Scientist: The target is small nuclear ribonucleoprotein F: MSAGMPINPKPFLNGLTGKPVLVKLKWGQEYKGFLVSVDGYMNMQLANTEEVIEGSVTGNLGEVLIRCNNVLYIKGMEDDDEEGEMRD

The starting nanobody, numbered sequentially along its chain, is: QVQLVESGGGSVQAGGSLRLSCAASGKIDDLGSVGWFRQAPGKEREGVAALFTLDGRTYYADSVKGRFTVSLDNAKNTVYLQMNSLKPEDTALYYCAAIYLSIDRPLRPEFYDYWGQGTQVTVSA

Modelled complex:
């Protein structure tokens, strides 16, 4: 993509922007939040971020930045209507 | 998985200086936020200073601004707290803590996942 920016966000991550997501880190932590943005290094900014331990929310961290190298996976939280995911 | 070990505590007279070290077992660049916290007897644990490993941004409690400096040495996998102009009120057990996120309120101890065992700082009048 642009030579001045390392890369554009991947199409998968672009599709999740503005949506609730679950992020699992390589180190075992899980977080829920809204994916606000993804930068050119694939770092992810989440809003209204909650830490999840064994299926239970244990705290609200607010806005956070997650470094790409710590991510095991990220997925959308609601898949009831694929076309509705980006609508509001 | 990160383990944190604090060192550098001790006794000093008021006006003196100490440097605390927080050594990390994993790569410190993988961490998002590293913070220093302290707890005096009978008081709640409070944030002292914090640092984001991604961009080096630092945060300080008002009570220590201008006296304490937090810094990172990536080559040694260590975060430091330089404490100058120490006061008896700085007497406490000092902890290093970390989390794999850059968090927007980094002086809040409840947001941190990993904690060291602490190092005692005692400042005599």
């Amino acid at each position: 993509m642009s030579a001045g920016m390392p890369i554009n966000p991947k199409p998968f991550l672009n599709g999740l922007t503005g949506k609730p997501v679950l992020v699992k880190l390589k180190w075992g932590q899980e977080y829920k939040g809204f994916l606000v943005s993804v930068d050119g290094y694939m770092n992810m900014q989440l809003a209204n971020t909650e830490e999840v331990i064994e299926g239970s929310v244990t705290g609200n961290l607010g806005e956070v930045l997650i470094r790409c190298n710590n991510v095991l996976y990220i997925k959308g939280m609601e898949d009831d209507d694929e076309e509705g995911e980006m609508r509001d | 998985q990160v383990q944190l070990v604090e060192s550098g505590g001790g006794s000093v007279q008021a006006g003196g200086s100490l440097r605390l070290s927080c050594a990390a077992s994993g790569k410190i660049d993988d961490l998002g936020s590293v913070g220093w916290f302290r707890q005096a007897p009978g008081k709640e644990r409070e944030g002292v200073a914090a640092l984001f490993t991604l961009d080096g941004r630092t945060y300080y409690a008002d009570s220590v601004k201008g006296r304490f400096t937090v810094s990172l040495d990536n080559a040694k996998n260590t975060v430091y707290l330089q404490m100058n102009s120490l006061k008896p009120e700085d007497t406490a057990l000092y902890y290093c803590a970390a989390i794999y996120l850059s968090i927007d309120r980094p002086l809040r101890p409840e947001f941190y996942d990993y904690w060291g065992q602490g190092t005692q700082v005692t400042v005599s009048a």

Colleague: All structures and binding effects here are model predictions, so experiments could tell a different story.

Scientist: What does Tyr100Ser do in the nanobody's CDR3?

Colleague: It is expected to hurt. Serine still touches Trp27 in a target loop, as tyrosine does, but probably offers that broad ring too little surface. The starting design remains the running best.

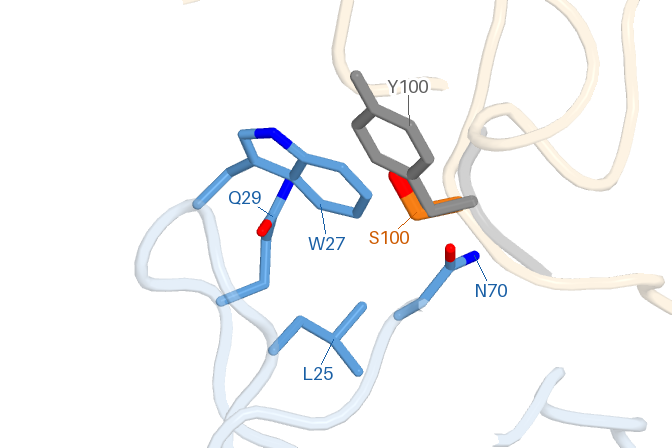
Tyr100Ser near Trp27 and Asn70, with the old side chain gray, the new one orange and target residues blue. Here and below, any dashes link polar atoms that lie close in one sampled model; the discussion ignores those that don't recur across predictions.

Scientist: And Tyr100Asp at the same position?

Colleague: That candidate is expected to be a much weaker binder. Tyrosine rests against the target's Trp27, whereas with aspartate no reliable binding arrangement emerges. A short, charged side chain seems a poor substitute for the ring.

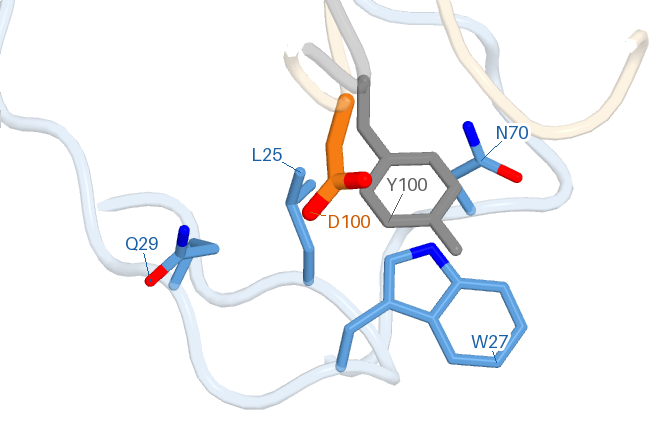
Tyr100Asp with the target's Leu25, Trp27, Gln29 and Asn70.

Scientist: What about its neighbor, with Ile99Phe?

Colleague: It underperforms badly in silico. Isoleucine only grazes the target's Tyr31, yet phenylalanine leaves the complex uncertain. That light contact doesn't explain the loss, though the bulkier ring might disturb the shape of CDR3.

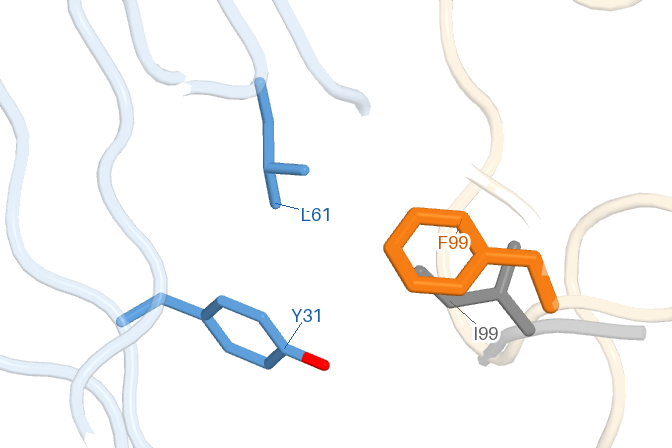
Ile99Phe beside the target's Tyr31 and Leu61.

Scientist: Further along CDR3, how does Asp104Pro fare?

Colleague: It is expected to help, and becomes the running best. Aspartate forms a backbone hydrogen bond with the target's Glu63 but also puts two negative charges close together. Proline gives up that bond, stays against Glu63 and adds contact with the target's Leu61. Relief of repulsion, extra packing and a stiffer loop could all contribute.

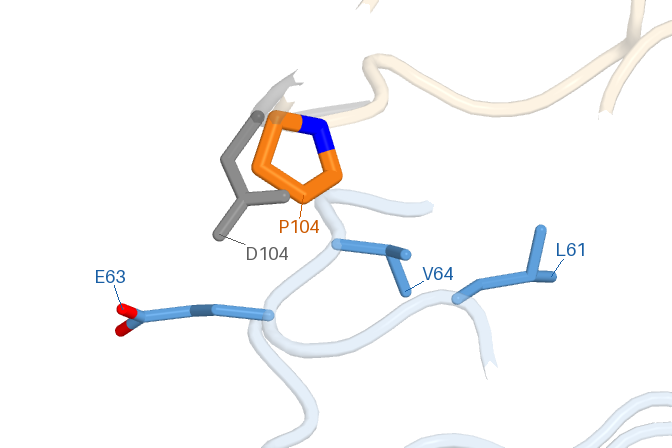
Asp104Pro with the target's Leu61, Glu63 and Val64.

Scientist: With that proline in place, what does Phe111Ile do in CDR3?

Colleague: The candidate is expected to be a weaker binder. Phenylalanine lies against the target's Leu61, which isoleucine hardly reaches. The binder's Pro104 also loses Leu61, although its Ile103 gains packing on the target's Val64. Poorer coverage of Leu61 may be the cost.

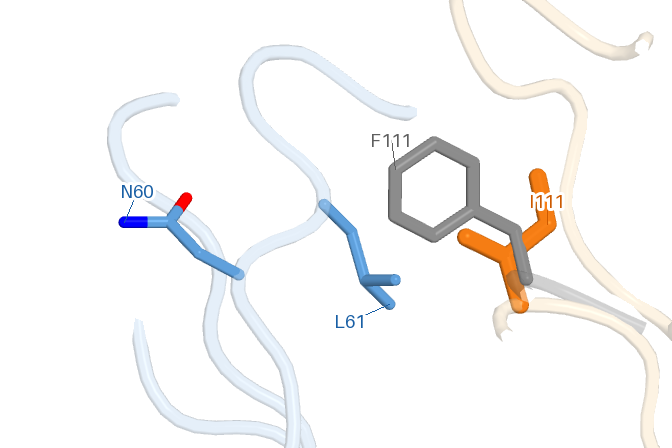
Phe111Ile next to the target's Asn60 and Leu61.

Scientist: And Leu101Phe, also in CDR3?

Colleague: That mutation is expected to hurt a great deal. Leucine nestles against Tyr31, Val64 and Ile66, a hydrophobic patch on the target's strands. With phenylalanine the binder has no dependable placement, suggesting that the ring is too large for the space.

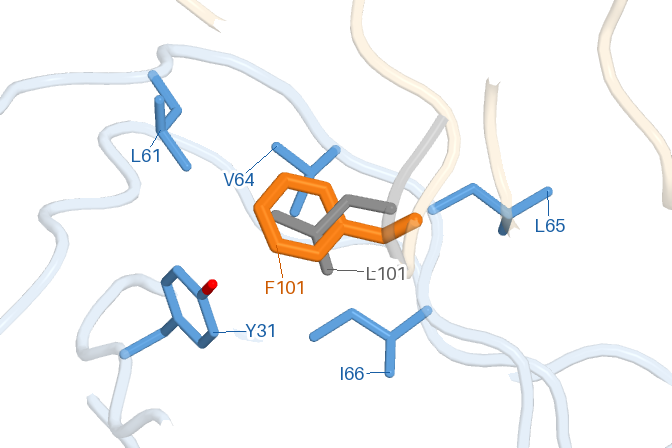
Leu101Phe among the target's Tyr31, Val64 and Ile66.

Scientist: How does Phe111Tyr compare?

Colleague: It performs about the same in silico. Either ring contacts the target's Leu61, and the added hydroxyl finds no evident partner. The running best keeps phenylalanine.

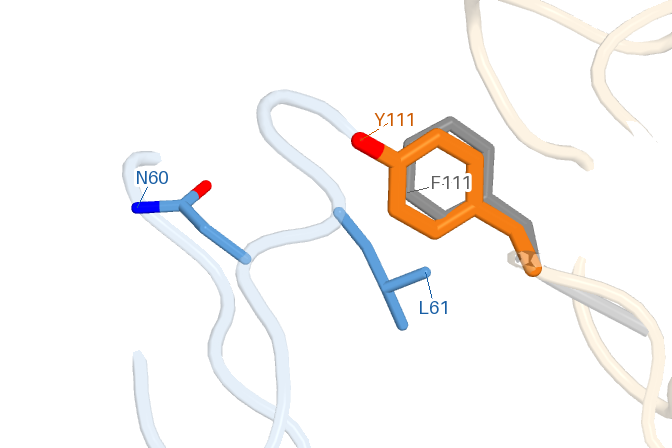
Phe111Tyr with the target's Asn60 and Leu61.

Scientist: What happens with Ile103Arg in CDR3?

Colleague: A much weaker binder is expected. Isoleucine just brushes the target's Val64, while arginine packs against Val64 and Leu61 and hydrogen bonds to the Leu61 backbone. The binder's Asp30 also gains contact with the target's Trp27. However, the binder's Pro104 and Phe111 both lose Leu61, so arginine may be displacing more useful contacts.

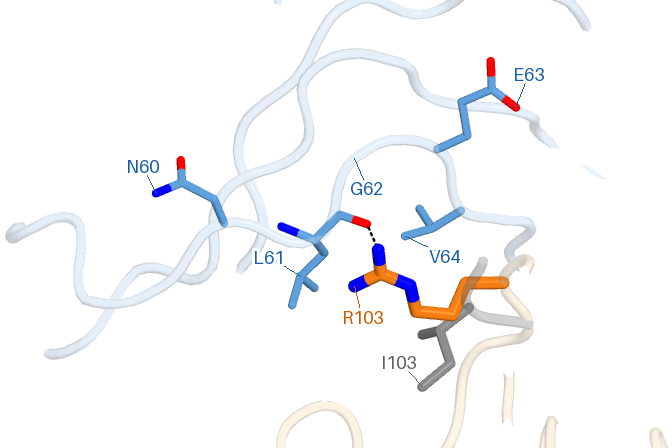
Ile103Arg along the target's stretch from Asn60 to Val64.

Scientist: Back at position 100, what about Tyr100Thr?

Colleague: It underperforms the running best by a wide margin in silico. Tyrosine now lies against both Trp27 and Asn70 of the target, while threonine yields no trustworthy complex. Keeping a hydroxyl apparently cannot make up for losing the ring.

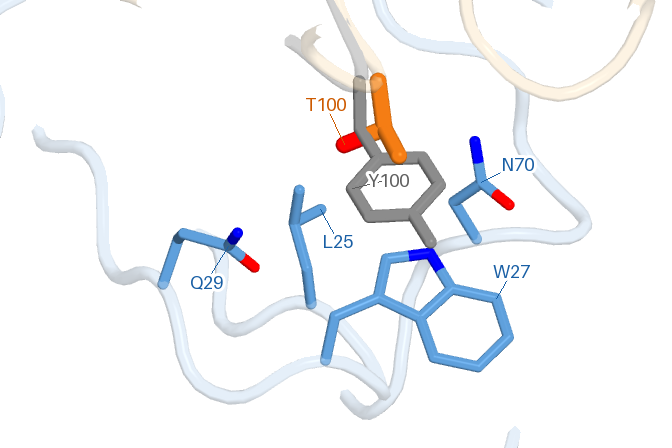
Tyr100Thr near the target's Trp27 and Asn70.

Scientist: What does Tyr114Thr do at the end of CDR3?

Colleague: Little change in binding is expected. Tyrosine hydrogen bonds to the target's Gln29 and threonine makes no lasting contact, so that bond looks dispensable. The mutation is not carried forward.

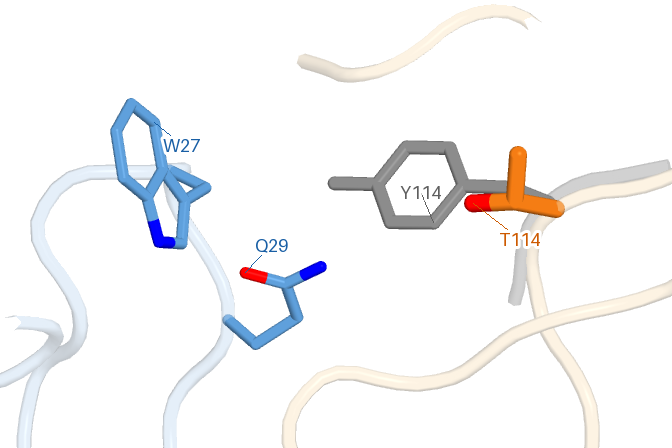
Tyr114Thr beside the target's Trp27 and Gln29.

Scientist: And Asp29Ser, over in CDR1?

Colleague: It comes out about level in silico. Both residues hydrogen bond to the target's Arg67 through their backbone, which may explain why the side chain matters little. The binder's Tyr100 picks up the target's Leu25 without clear benefit, and Asp29 stays.

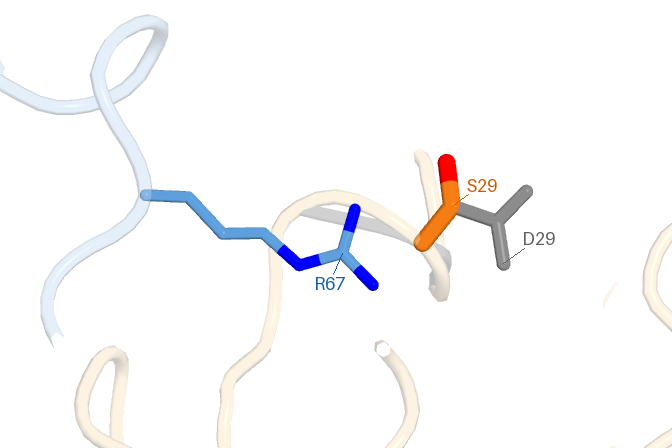
Asp29Ser with the target's Arg67.

Scientist: How does Tyr100Ile do?

Colleague: It is expected to hurt severely. In place of tyrosine's contacts with the target's Trp27 and Asn70, there is no convincing docked arrangement. Hydrophobicity alone seems insufficient, and the flat aromatic shape probably matters.

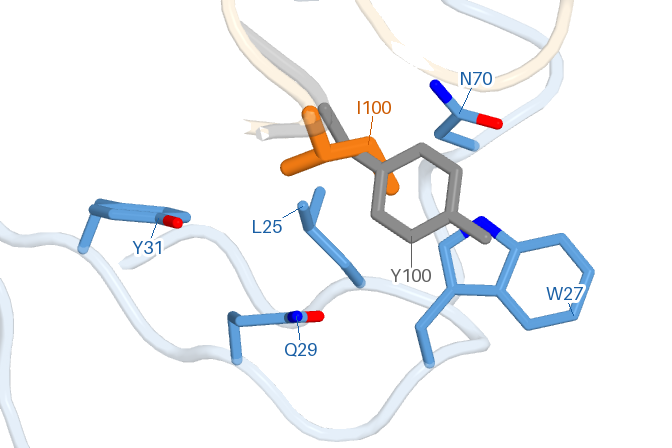
Tyr100Ile with the target's Leu25, Trp27 and Asn70.

Scientist: What about Leu101Val?

Colleague: This candidate outperforms the running best in silico and takes its place. Valine keeps leucine's contacts with the target's Tyr31, Val64 and Ile66, and the binder's Tyr100 gains a backbone hydrogen bond to the target's Asn70. The smaller side chain may let the loop settle more snugly, consistent with phenylalanine's poor showing here.

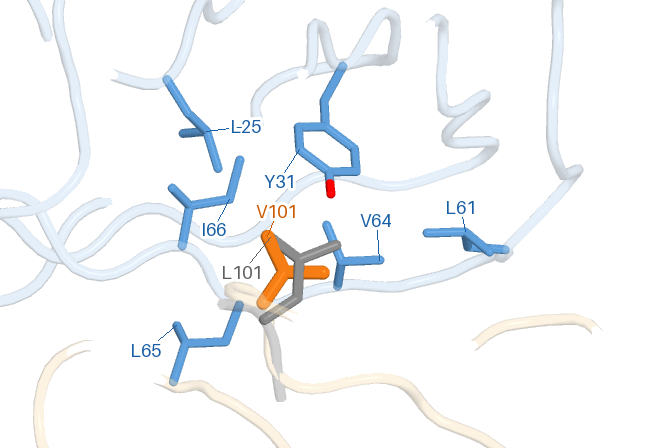
Leu101Val among the target's Tyr31, Val64 and Ile66.

Scientist: On that background, what does Tyr100Glu do?

Colleague: It is expected to be a far weaker binder. Glutamate keeps tyrosine's Trp27 contact and backbone bond to Asn70, and adds packing on the target's Leu25 and a hydrogen bond to its Gln29. The binder's Asp30 gains contact with Trp27, while its Asp113 loses a bond to Gln29. The added contacts apparently cannot replace the ring, and a charge in these greasy surroundings may be costly.

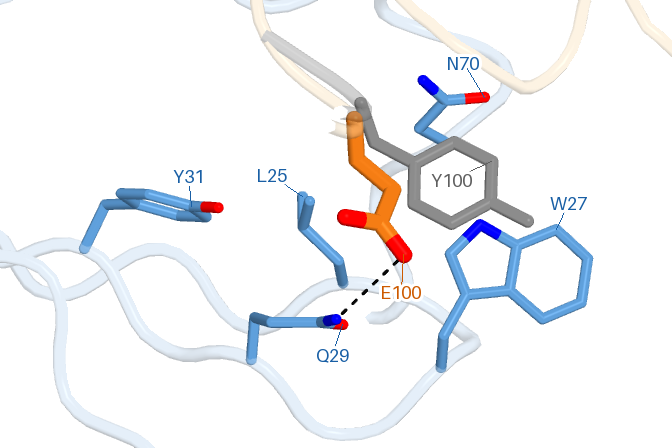
Tyr100Glu with the target's Leu25, Trp27, Gln29 and Asn70.

Scientist: What about Asp30Leu + Leu54Ser + Tyr114Gly, spanning all three CDRs?

Colleague: Together they are expected to hurt greatly. Leu30 keeps aspartate's backbone bond to the target's Asn70, but trades a hydrogen bond with Asn69 for packing on Trp27. Ser54 loses leucine's contact with the target's Arg67, and Gly114 loses tyrosine's bond to Gln29. Since all three change at once, none can be singled out.

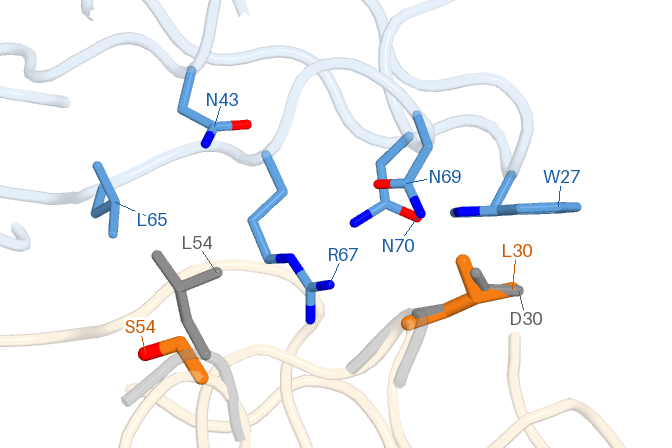
Asp30Leu and Leu54Ser with the target's Trp27, Arg67, Asn69 and Asn70.

Scientist: How does Asp113Asn fare in CDR3?

Colleague: It is expected to leave binding about the same. Aspartate hydrogen bonds to the target's Gln29 but sits near the negative Glu51, whereas neutral asparagine bonds to both. The chemistry looks better matched, yet brings no clear gain, so the running best stands.

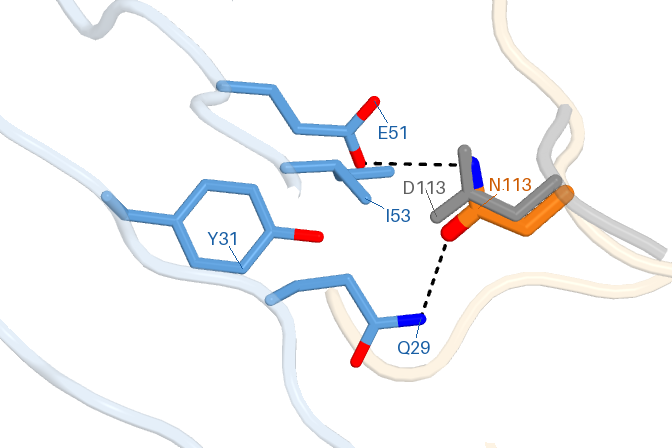
Asp113Asn near the target's Gln29 and Glu51.

Scientist: And Ser102Glu + Phe111Asp + Asp113Asn, all in CDR3?

Colleague: That candidate is expected to be a stronger binder, and all three mutations enter the running best. Glu102 keeps serine's backbone pairing with the target's Leu65 and adds packing against it. Asp111 still contacts the target's Leu61, so a ring is not essential there, and Asn113 again bonds to Gln29 and Glu51. The binder's Arg105 gains a hydrogen bond to the backbone of the target's Asn60. Asp113Asn alone is neutral, so the gain presumably needs at least one of the others, but their shares are unresolved.

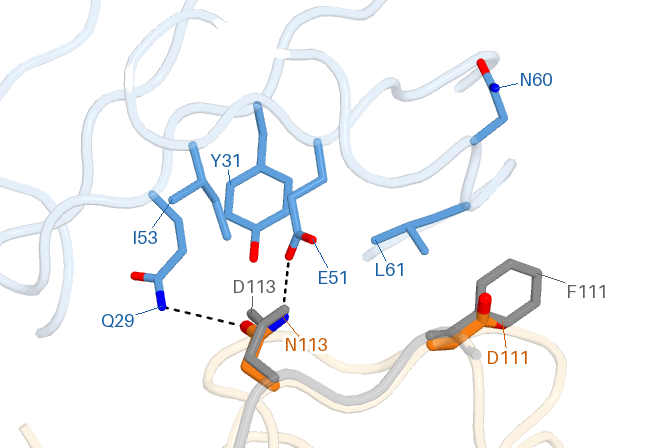
Asp113Asn and Phe111Asp with the target's Gln29, Glu51, Asn60 and Leu61.

Scientist: From there, what does Asn113Tyr do?

Colleague: It roughly ties in silico, so asparagine stays. Tyrosine exchanges the bonds to Gln29 and Glu51 for packing on the target's Ile53 and Thr58. The binder's Ile99 gains packing on the target's Leu61, and Tyr100 on Leu25 and Gln29, but the Tyr100 bond to Asn70 and the Arg105 bond to Asn60 disappear. Gains and losses seem to cancel.

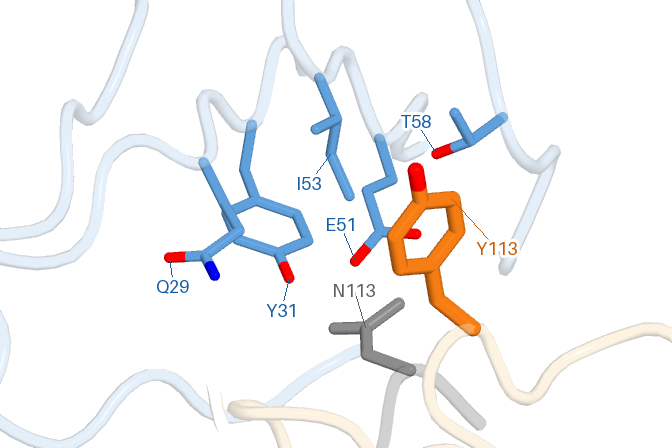
Asn113Tyr with the target's Gln29, Glu51, Ile53 and Thr58.

Scientist: What about Asp30Gln + Thr53Glu + Ile99Glu, one in each CDR?

Colleague: The combination underperforms heavily in silico. Gln30 keeps the backbone bond to the target's Asn70 and touches Trp27, but loses aspartate's bond to Asn69. Glu53 turns threonine's hydrogen bond with the target's Arg67 into a salt bridge. Glu99 replaces light contacts with Tyr31, Glu51 and Leu61 with a negative charge near the target's Glu51. The binder's Tyr100 gains Leu25 and Gln29 but loses its Asn70 bond, and Arg105 loses Asn60. Repulsion and lost bonds may outweigh the salt bridge, though no mutation is isolated.

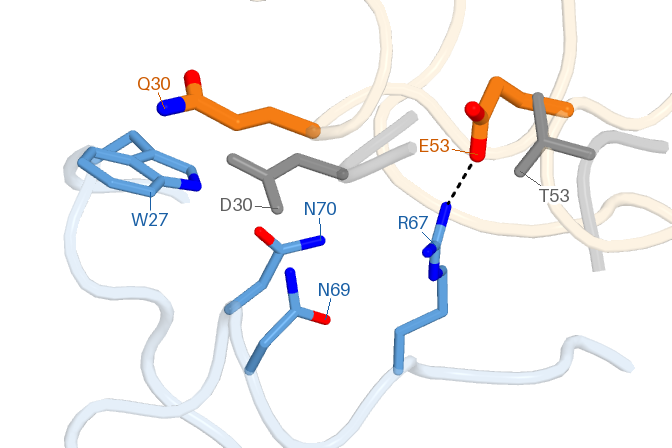
Asp30Gln and Thr53Glu with the target's Trp27, Arg67, Asn69 and Asn70.

Scientist: Which design is best overall?

Colleague: The one carrying Leu101Val + Ser102Glu + Asp104Pro + Phe111Asp + Asp113Asn. It is expected to be a far stronger binder than the start, and its interface is predicted with confidence.

Its sequence is: QVQLVESGGGSVQAGGSLRLSCAASGKIDDLGSVGWFRQAPGKEREGVAALFTLDGRTYYADSVKGRFTVSLDNAKNTVYLQMNSLKPEDTALYYCAAIYVEIPRPLRPEDYNYWGQGTQVTVSA

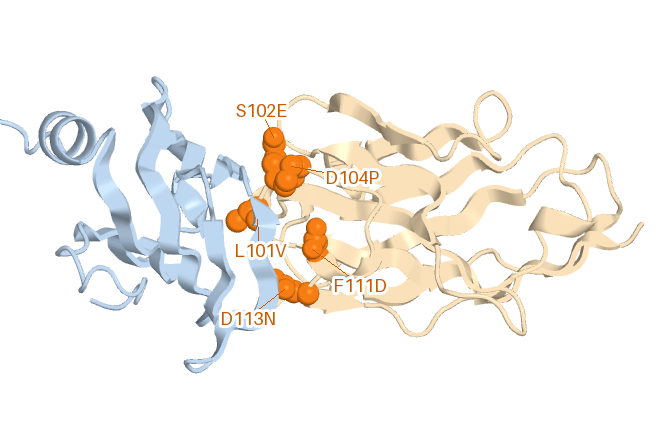
The whole final complex, with the target pale blue, the binder pale orange and side chains that differ from the start as orange spheres.

Scientist: So what does this target want from a binder?

Colleague: The predictions favor an interface built around CDR3. Binder position 100 wants tyrosine against the target's Trp27 and Asn70, and position 101 a compact hydrophobic residue, preferably valine, against Tyr31, Val64 and Ile66. Position 102 pairs its backbone with the target's Leu65, and at 104 proline suits Leu61 and Glu63 better than aspartate does. Position 111 should keep contact with Leu61, through a ring or, in the final combination, aspartate. Binder positions 29, 113 and 114 tolerate the single changes tried.

The predictions argue against replacing Tyr100, putting phenylalanine at 99 or 101, or placing arginine at 103. More tentatively, since the evidence comes from combined mutations, they favor keeping the binder's Asp30 bonded to the target's Asn69, keeping its Leu54 against Arg67, and avoiding a negative charge at 99 beside the target's Glu51.